# Fitting a nanobody to the helices and strands of a Gluconobacter monooxygenase

A lysine stands out at this site on the antibiotic biosynthesis monooxygenase from Gluconobacter: it is the only charged residue on the strand side of the patch. Beside it lie mostly hydrophobic side chains, and beyond them helices carrying phenylalanines and acidic residues. All the structures and binding outcomes described here come from computational prediction, not from measurement.

Target sequence: MSHAACVVAILTVSSDQARELELELVRCIVASRAEEGCQRYVISRDQDHAGRFTAEERWASTEAFEQHLETPHFRSLAALLDRLGASVQLMKVTPLDEISDAI

Starting nanobody: EVQLQASGGGLVQPGGSLRLSCAASGISSGSLTMSWYRQAPGKQREVVATIAPVVGRNYQDSVEGRFTISRDMAKNTVYLQMNSLKPEDTAVYFCNAKKFFDPEVEYWGQGTQVTVSS

In silico complex, binder last:
Amino acid sequence: MSHAACVVAILTVSSDQARELELELVRCIVASRAEEGCQRYVISRDQDHAGRFTAEERWASTEAFEQHLETPHFRSLAALLDRLGASVQLMKVTPLDEISDAI
Amino acid sequence: EVQLQASGGGLVQPGGSLRLSCAASGISSGSLTMSWYRQAPGKQREVVATIAPVVGRNYQDSVEGRFTISRDMAKNTVYLQMNSLKPEDTAVYFCNAKKFFDPEVEYWGQGTQVTVSS
Repeated sequence: MSHAACVVAILTVSSDQARELELELVRCIVASRAEEGCQRYVISRDQDHAGRFTAEERWASTEAFEQHLETPHFRSLAALLDRLGASVQLMKVTPLDEISDAI
Repeated sequence: EVQLQASGGGLVQPGGSLRLSCAASGISSGSLTMSWYRQAPGKQREVVATIAPVVGRNYQDSVEGRFTISRDMAKNTVYLQMNSLKPEDTAVYFCNAKKFFDPEVEYWGQGTQVTVSS
């Protein structure tokens, strides 16, 4: 079985907070992609709902994801999300094209 | 050794406030789903509030708007701010932690008593 950790998040703030969150998310993207265990880190803005963003993440292991949560760039993002009262949905996912075939 | 130390309980009048603390040691709270549970006399233990590894907070309906869960990563501590307390909030409160990717790994703190009476 794969040890990769795949996460999808939906982040929602009010429309007047969207620009502040986006600036922090862009900073977090650059720093997160530099982490050794980061295999995919894509954050997108919802075109139809101001203040809504998605994150698609793949980490080499659950430990790599846990280490990501301890980084200064993630701590800064988490502090901002908390201050803004953001709604966060966080999902552990298995990409369907990565399910191991039975032999 | 992983330990969760809950504190901050006490006796308070209806309408009053208390702040519970759950200090974690031996593990970082940043990657944990942290929850407060309570158990009133003669009742089963029930979840009151939860905070996910990223900011994600959930509350039991009866406490929403009155209780706030928060996390201080520098102090490795989770808080429950309880305002507008009612006699029905009287219970032993417990903090709980679970790993996000392995929720079978679960930790419990000792209880702290909250009593709301005049």

Residues are numbered sequentially along each chain, not by an antibody scheme.

In the starting model, the binder's CDR3 sets Phe100 and Phe101 against that lysine, target Lys92, and its neighbours. CDR2 reaches the region around target Phe74 and Asp82, CDR1 lies along target Glu66 and Glu70, and framework Met73 leans on target Arg75. Each variant is built on the best design so far, the incumbent, and judged against it.

## Around the rim and under CDR2

The first variant is S28H+V55K+G56L+F100Y. Binder Ser28 rests on target Glu70, Val55 on target Leu81 and Asp82, and Gly56 grazes target Val88. Binder Phe100 lies against target Leu90 and Lys92, with a backbone hydrogen bond to the lysine. Predicted binding is greatly reduced, and the nanobody can no longer be placed reliably, so no one mutation can be blamed.

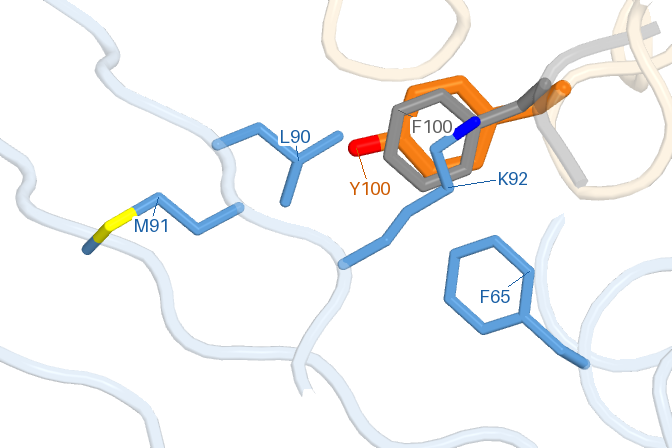
F100Y beside target Phe65, Leu90 and Lys92, with the old side chain gray, the new one orange and target residues blue. Only one of the repeated predictions is pictured each time, with dashes for its possible hydrogen bonds; the description keeps to bonds found in a majority of the models.

S28E+P53G changes the binder serine next to target Glu70 and a CDR2 proline that just brushes target Leu69. Predicted affinity falls steeply, and the model settles on no clear arrangement. A glutamate might be repelled by Glu70, and a glycine might loosen the loop, but these possibilities cannot be separated.

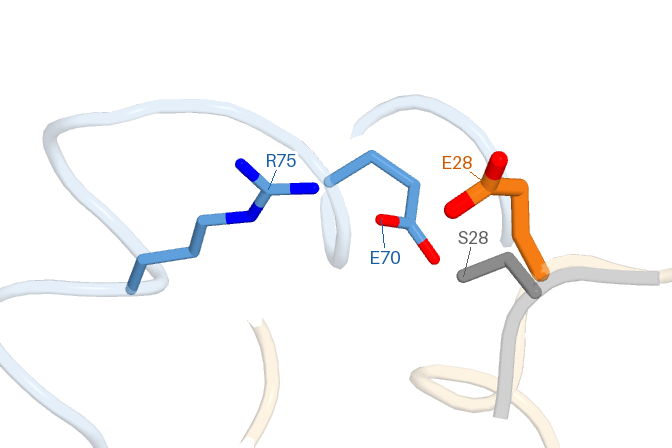
S28E, overlaid on the earlier design's pose, with target Glu70 and Arg75.

R57K replaces the CDR2 arginine that forms a salt bridge with target Asp82. Predicted binding is essentially unchanged, and the starting design stays. Lys57 makes only glancing contact with the aspartate, which suggests that a close ion pair adds little here, at least while a positive charge remains nearby.

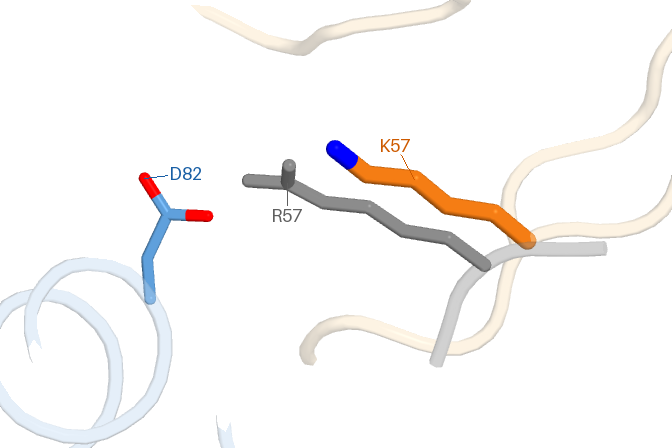
R57K beside target Asp82.

P53I returns to the binder proline at the edge of target Leu69. The modelled interaction gets stronger, and this variant becomes the incumbent. Ile53 nestles against target Phe65, Leu69 and Leu90, spanning helix and strand. The branched side chain probably covers hydrophobic surface that the compact proline ring cannot reach.

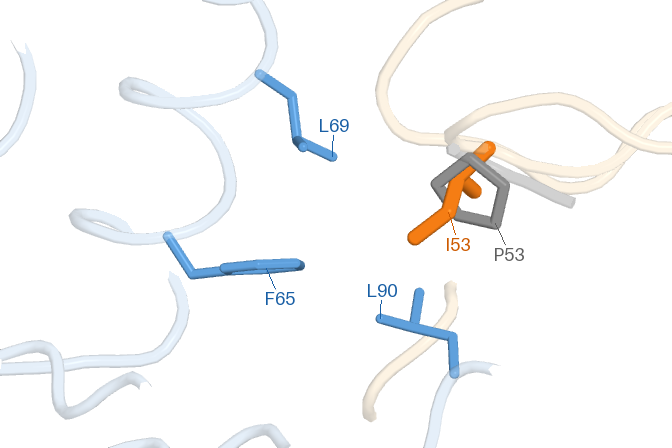
P53I with target Phe65, Leu69 and Leu90.

## CDR3 and the strand surface

In T33I+V54P+F100L+V105I, binder Thr33 and Val105 start without steady target contacts. Binder Val54 touches target Phe74 and Val88, while Phe100 now meets target Phe65 as well as Leu90 and Lys92. The variant underperforms badly in silico and has no dependable binding geometry. Losing the aromatic ring or constraining CDR2 with a proline could each contribute.

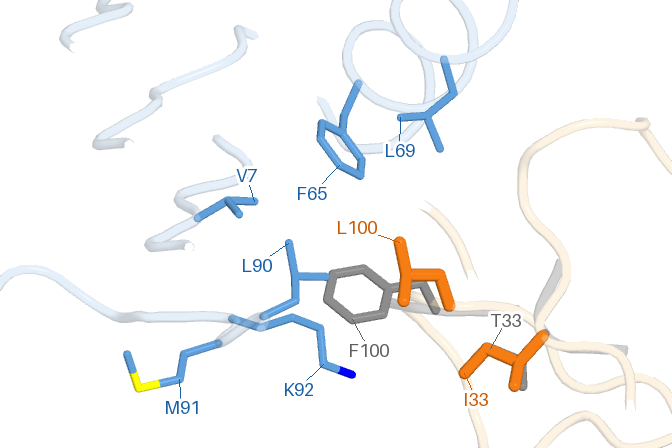
F100L and T33I with target residues including Phe65, Leu69, Leu90 and Lys92.

A52M+F101L alters a CDR2 alanine with no lasting target contact and the CDR3 ring that sits among target Ala5, Val7, Thr62, Phe65 and Lys92. Predicted affinity is much lower. Leu101 keeps Thr62, Phe65 and Lys92 and adds a backbone hydrogen bond to the lysine, but loses Ala5 and Val7. Leucine may be too short to reach that strand, though binder Met52, still off the target, could also disturb its own loop.

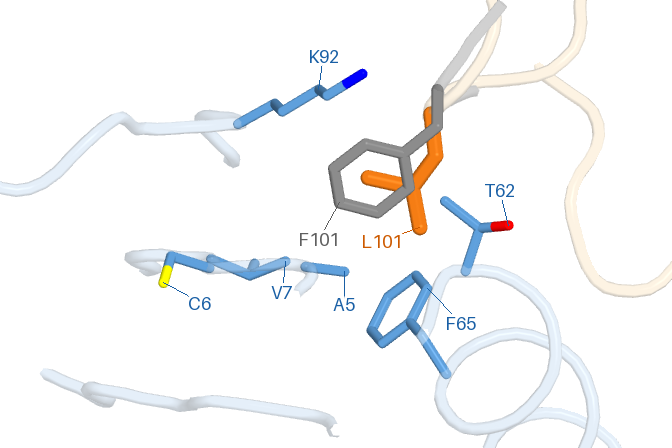
F101L with target Ala5, Val7, Thr62, Phe65 and Lys92.

G30Y+F100L enlarges a CDR1 glycine that skims target Leu69 and removes the binder ring lying against target Phe65, Leu90 and Lys92. The modelled interaction gets far weaker, leaving the placement too uncertain to read contacts from. Leu100 is again a suspect, but so is the bulky tyrosine.

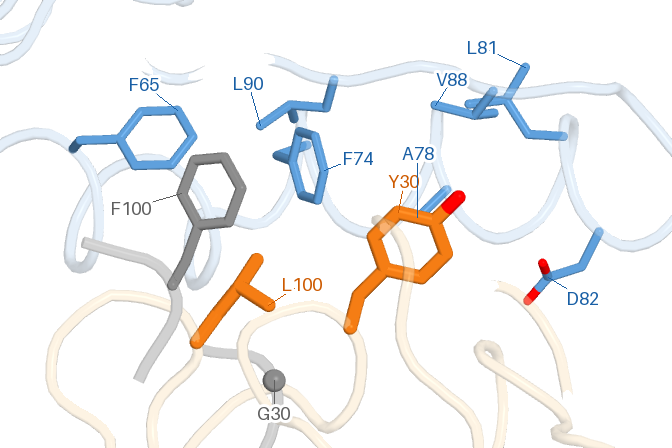
F100L and G30Y with target residues including Phe65, Phe74 and Leu90.

K99Y+F100E puts a carboxylate in place of that same ring, and a tyrosine in place of binder Lys99, which lightly contacts target Glu66. Predicted binding is sharply reduced, with no trustworthy model of the complex, so the P53I design remains the incumbent. Burying a charge against hydrophobic residues is probably costly, and removing a lysine near an acidic helix may add to the cost.

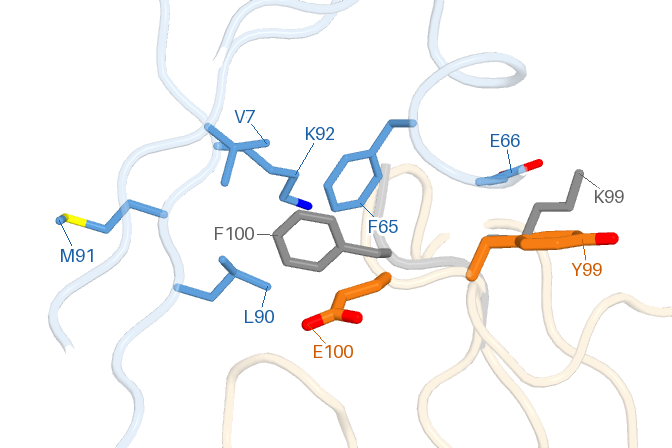
F100E and K99Y, overlaid on the earlier design's pose, with target Phe65, Glu66, Leu90 and Lys92.

## CDR1 and the acidic helix

G30A+S31R changes adjacent binder residues: Gly30, at the fringe of target Leu69, and Ser31, which rests on target Glu66. Predicted affinity rises, and both mutations are carried forward. Arg31 forms salt bridges with target Glu63, Glu66 and Glu70, while Ala30 contacts target Arg75. Binder Arg71 also comes close to Arg75, a like-charge pairing that seems tolerable. The arginine's fit to the glutamate cluster is an attractive explanation, although this variant does not separate it from the alanine.

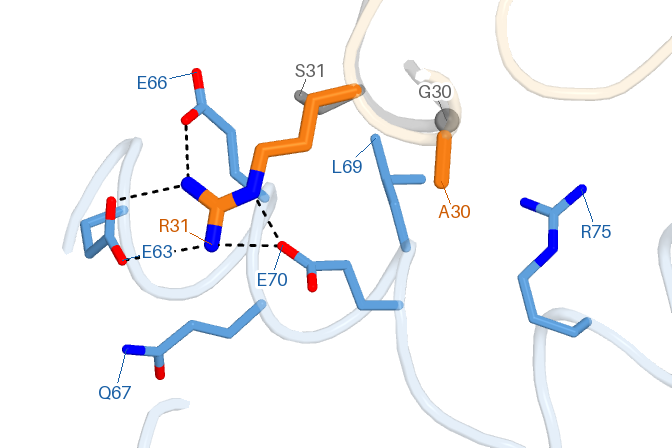
S31R and G30A with target Glu63, Glu66, Glu70 and Arg75.

## The base of CDR3 and the tip of CDR2

V105I lengthens a residue late in CDR3 that has no persistent contact with the target. Predicted binding stays about level, and the valine is kept. Ile105 does not engage the target either, so its extra carbon presumably has nothing to act on.

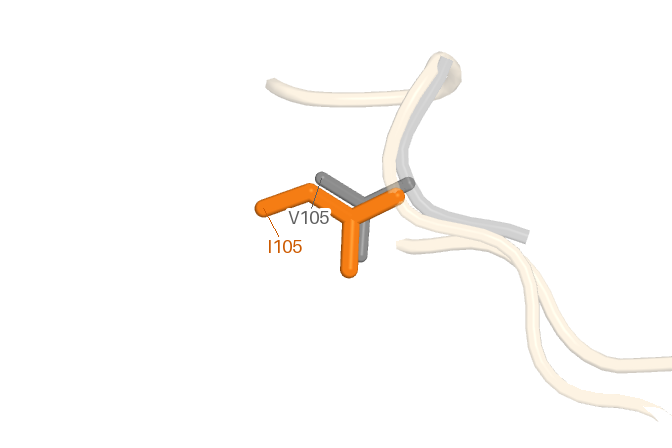
V105I, with no target residue near enough to be drawn.

V54A trims the CDR2 valine lying against target Phe74 and Val88. Predicted affinity falls. Ala54 makes no steady contact, and the effects spread: binder Val55 trades target Leu81 and Asp82 for Ala78, and binder Ser28 leaves target Glu70. In this background, the valine's bulk seems to help seat the loop.

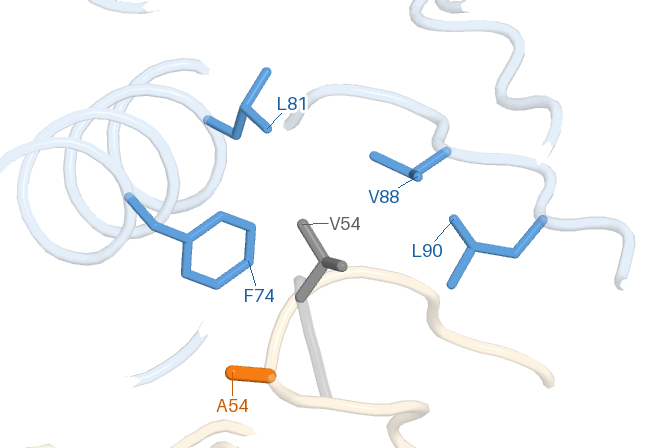
V54A with target Phe74, Leu81, Val88 and Leu90.

Next door, V55N puts an amide where the binder's valine touches target Leu81, Asp82 and Val88. The modelled interaction is about as strong as before, and the incumbent stands. Asn55 stays against Asp82 and hydrogen-bonds to target Arg75, so a polar contact may roughly repay the lost hydrophobic ones.

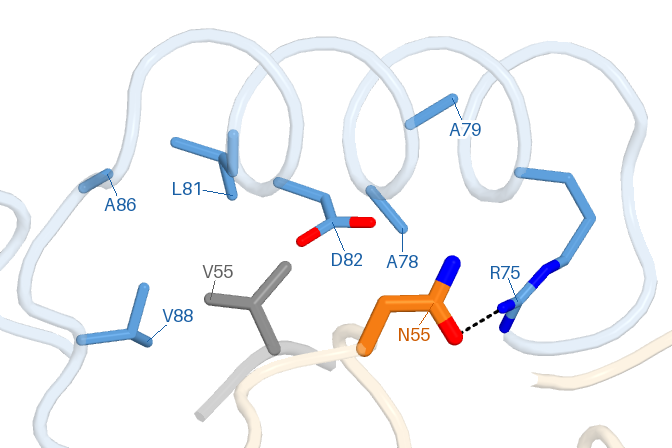
V55N with target residues including Arg75, Leu81, Asp82 and Val88.

## Around target Phe65 and Lys92

F100Q changes only the binder ring that covers target Phe65, Leu90 and Lys92. Predicted affinity drops a long way, and no convincing docked arrangement remains. Here the loss belongs to position 100 alone, probably because a polar amide is a poor partner for this largely nonpolar surface. That makes it more plausible that the earlier Phe100 substitutions contributed to their variants' losses.

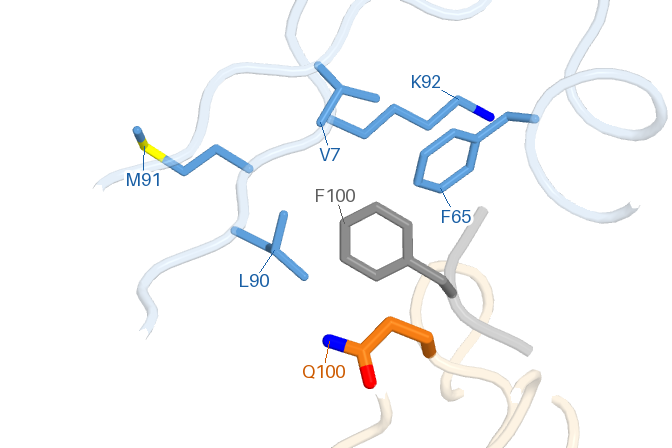
F100Q with target Val7, Phe65, Leu90 and Lys92.

F101L+P103D replaces the binder ring among target Ala5, Val7, Thr62, Phe65 and Lys92, along with a CDR3 proline that grazes Lys92. The variant underperforms the incumbent in silico. Leu101 again loses Ala5 and Val7, and Asp103 finds no stable partner. The repeated pattern points to leucine's shorter reach, although neither variant tests F101L alone.

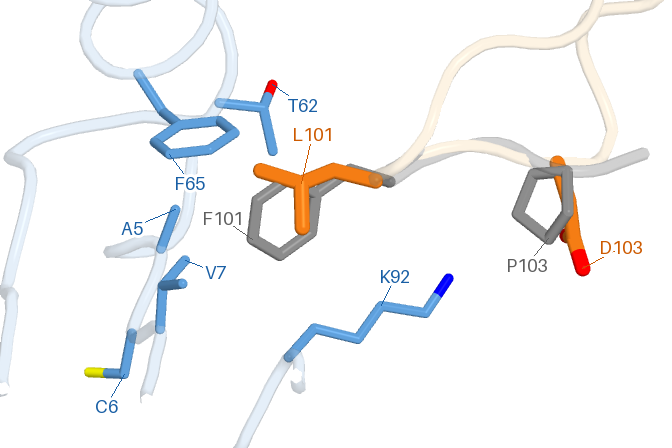
F101L and P103D with target Ala5, Val7, Thr62, Phe65 and Lys92.

## The glutamate cluster

R31N swaps out the binder arginine that pairs with target Glu63, Glu66 and Glu70. Predicted binding is reduced. Asn31 touches Glu66 and hydrogen-bonds to Glu70, but the salt bridges are gone, and separating binder Arg71 from target Arg75 does not make up the difference. Since binder Ala30 is still present, the arginine evidently contributes in its own right.

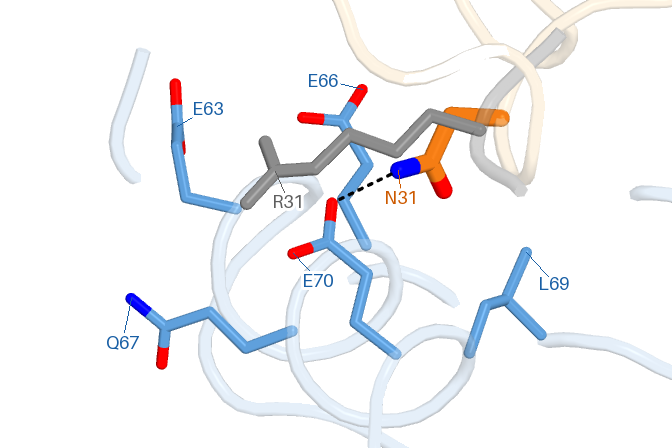
R31N with target Glu63, Glu66 and Glu70.

R31M offers the same glutamates a long, uncharged side chain in place of the arginine. Predicted affinity is far lower. Met31 still lies along target Glu66 and Glu70. Elsewhere, binder Ser28 switches to hydrogen bonds with target Glu70 and Arg75, binder Val55 loses target Asp82, and binder Arg71 again parts from Arg75. Length alone appears insufficient: the cluster seems to favor a positive charge, with a neutral hydrogen-bond donor a partial substitute.

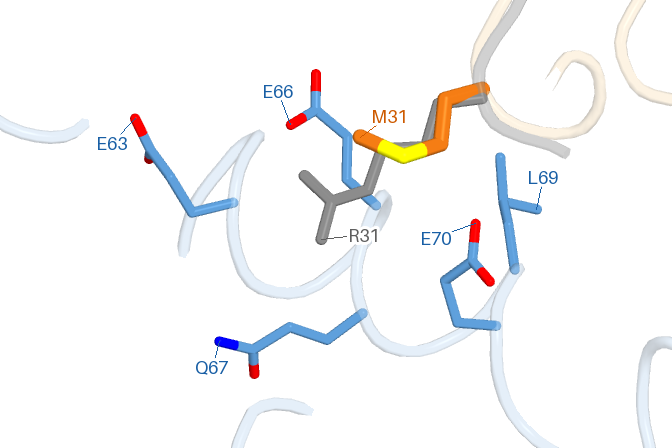
R31M with target Glu63, Glu66 and Glu70.

## From target Asp82 across to Lys92

V54A+V55N+R57K+P103D combines mutations already seen. In the incumbent, binder Val54 touches target Phe74 and Val88, and binder Val55 touches target Leu81, Asp82 and Val88. Binder Arg57 pairs with Asp82, and Pro103 brushes target Lys92. Predicted binding is improved, and the whole set passes into the new incumbent.

Ala54 now contacts Phe74, while Asn55 hydrogen-bonds to the backbone of target Ala78 and rests against both Ala78 and Asp82. Lys57 forms a salt bridge with Asp82, Asp103 forms one with Lys92, and binder Arg71 no longer crowds target Arg75. Earlier, V54A alone lowers predicted affinity, V55N and R57K each change little, and P103D appears only alongside F101L. The CDR2 mutations may let the loop settle differently together, but no single mutation can take the credit.

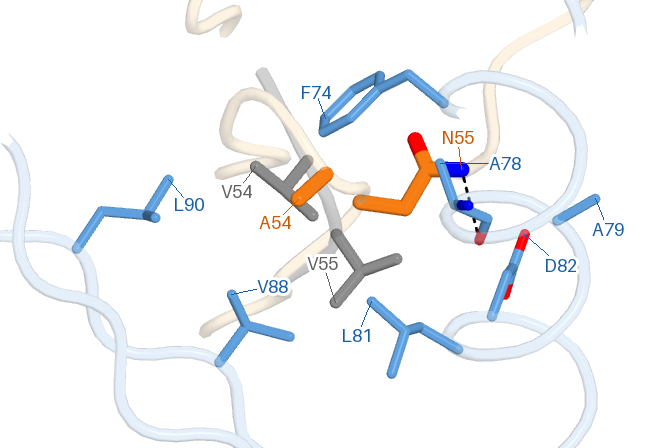
V55N and V54A with target residues including Phe74, Ala78 and Asp82.

F100M replaces the binder ring that now reaches target Val7 as well as Phe65, Leu90 and Lys92. The modelled interaction gets weaker, and phenylalanine stays. Met100 keeps the same partners and the backbone hydrogen bond to Lys92, and binder Lys99 gains packing against target Glu66, so the contacts do not explain the loss. A flat, rigid ring may simply fill the space better than a flexible chain.

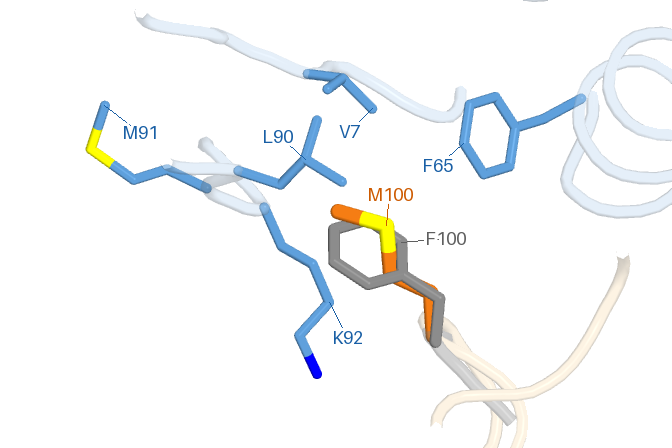
F100M with target Val7, Phe65, Leu90 and Lys92.

## The whole interface

The best design overall carries G30A+S31R+P53I+V54A+V55N+R57K+P103D. Its predicted binding is greatly improved over the start, and its interface is modelled with confidence.

Final nanobody: EVQLQASGGGLVQPGGSLRLSCAASGISSARLTMSWYRQAPGKQREVVATIAIANGKNYQDSVEGRFTISRDMAKNTVYLQMNSLKPEDTAVYFCNAKKFFDDEVEYWGQGTQVTVSS

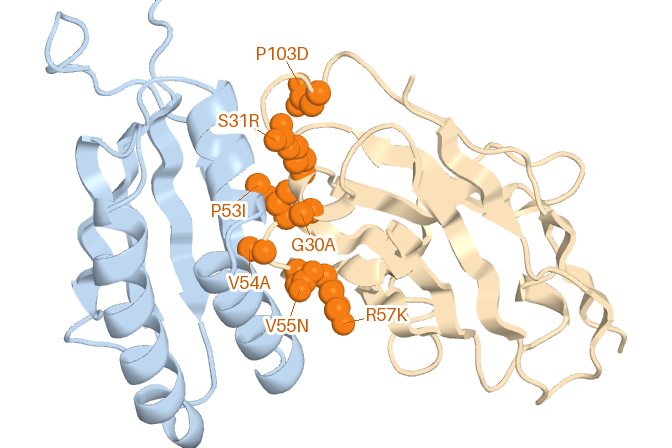
The final complex, with the target pale blue, the binder pale orange and side chains that differ from the start as orange spheres.

The predictions favor a hydrophobic centre built around target Phe65. That means phenylalanines at binder positions 100 and 101, reaching across to the strands, and a branched aliphatic side chain such as isoleucine at 53, against target Leu69 and Leu90.

Around that centre they favor complementary charges. The best supported is binder Arg31, facing target Glu63, Glu66 and Glu70. The final model also pairs binder Lys57 with target Asp82, binder Lys99 with target Glu66, and binder Asp103 with target Lys92, though their separate worth is unproven. At the CDR2 tip, Ala54 and Asn55 are favored as part of a set with Lys57 and Asp103.

The predictions argue against a polar residue at binder position 100, where even methionine falls short, and against an uncharged residue at 31. Trimming position 54 on its own is also disfavored, as, more tentatively, is shortening 101 to leucine.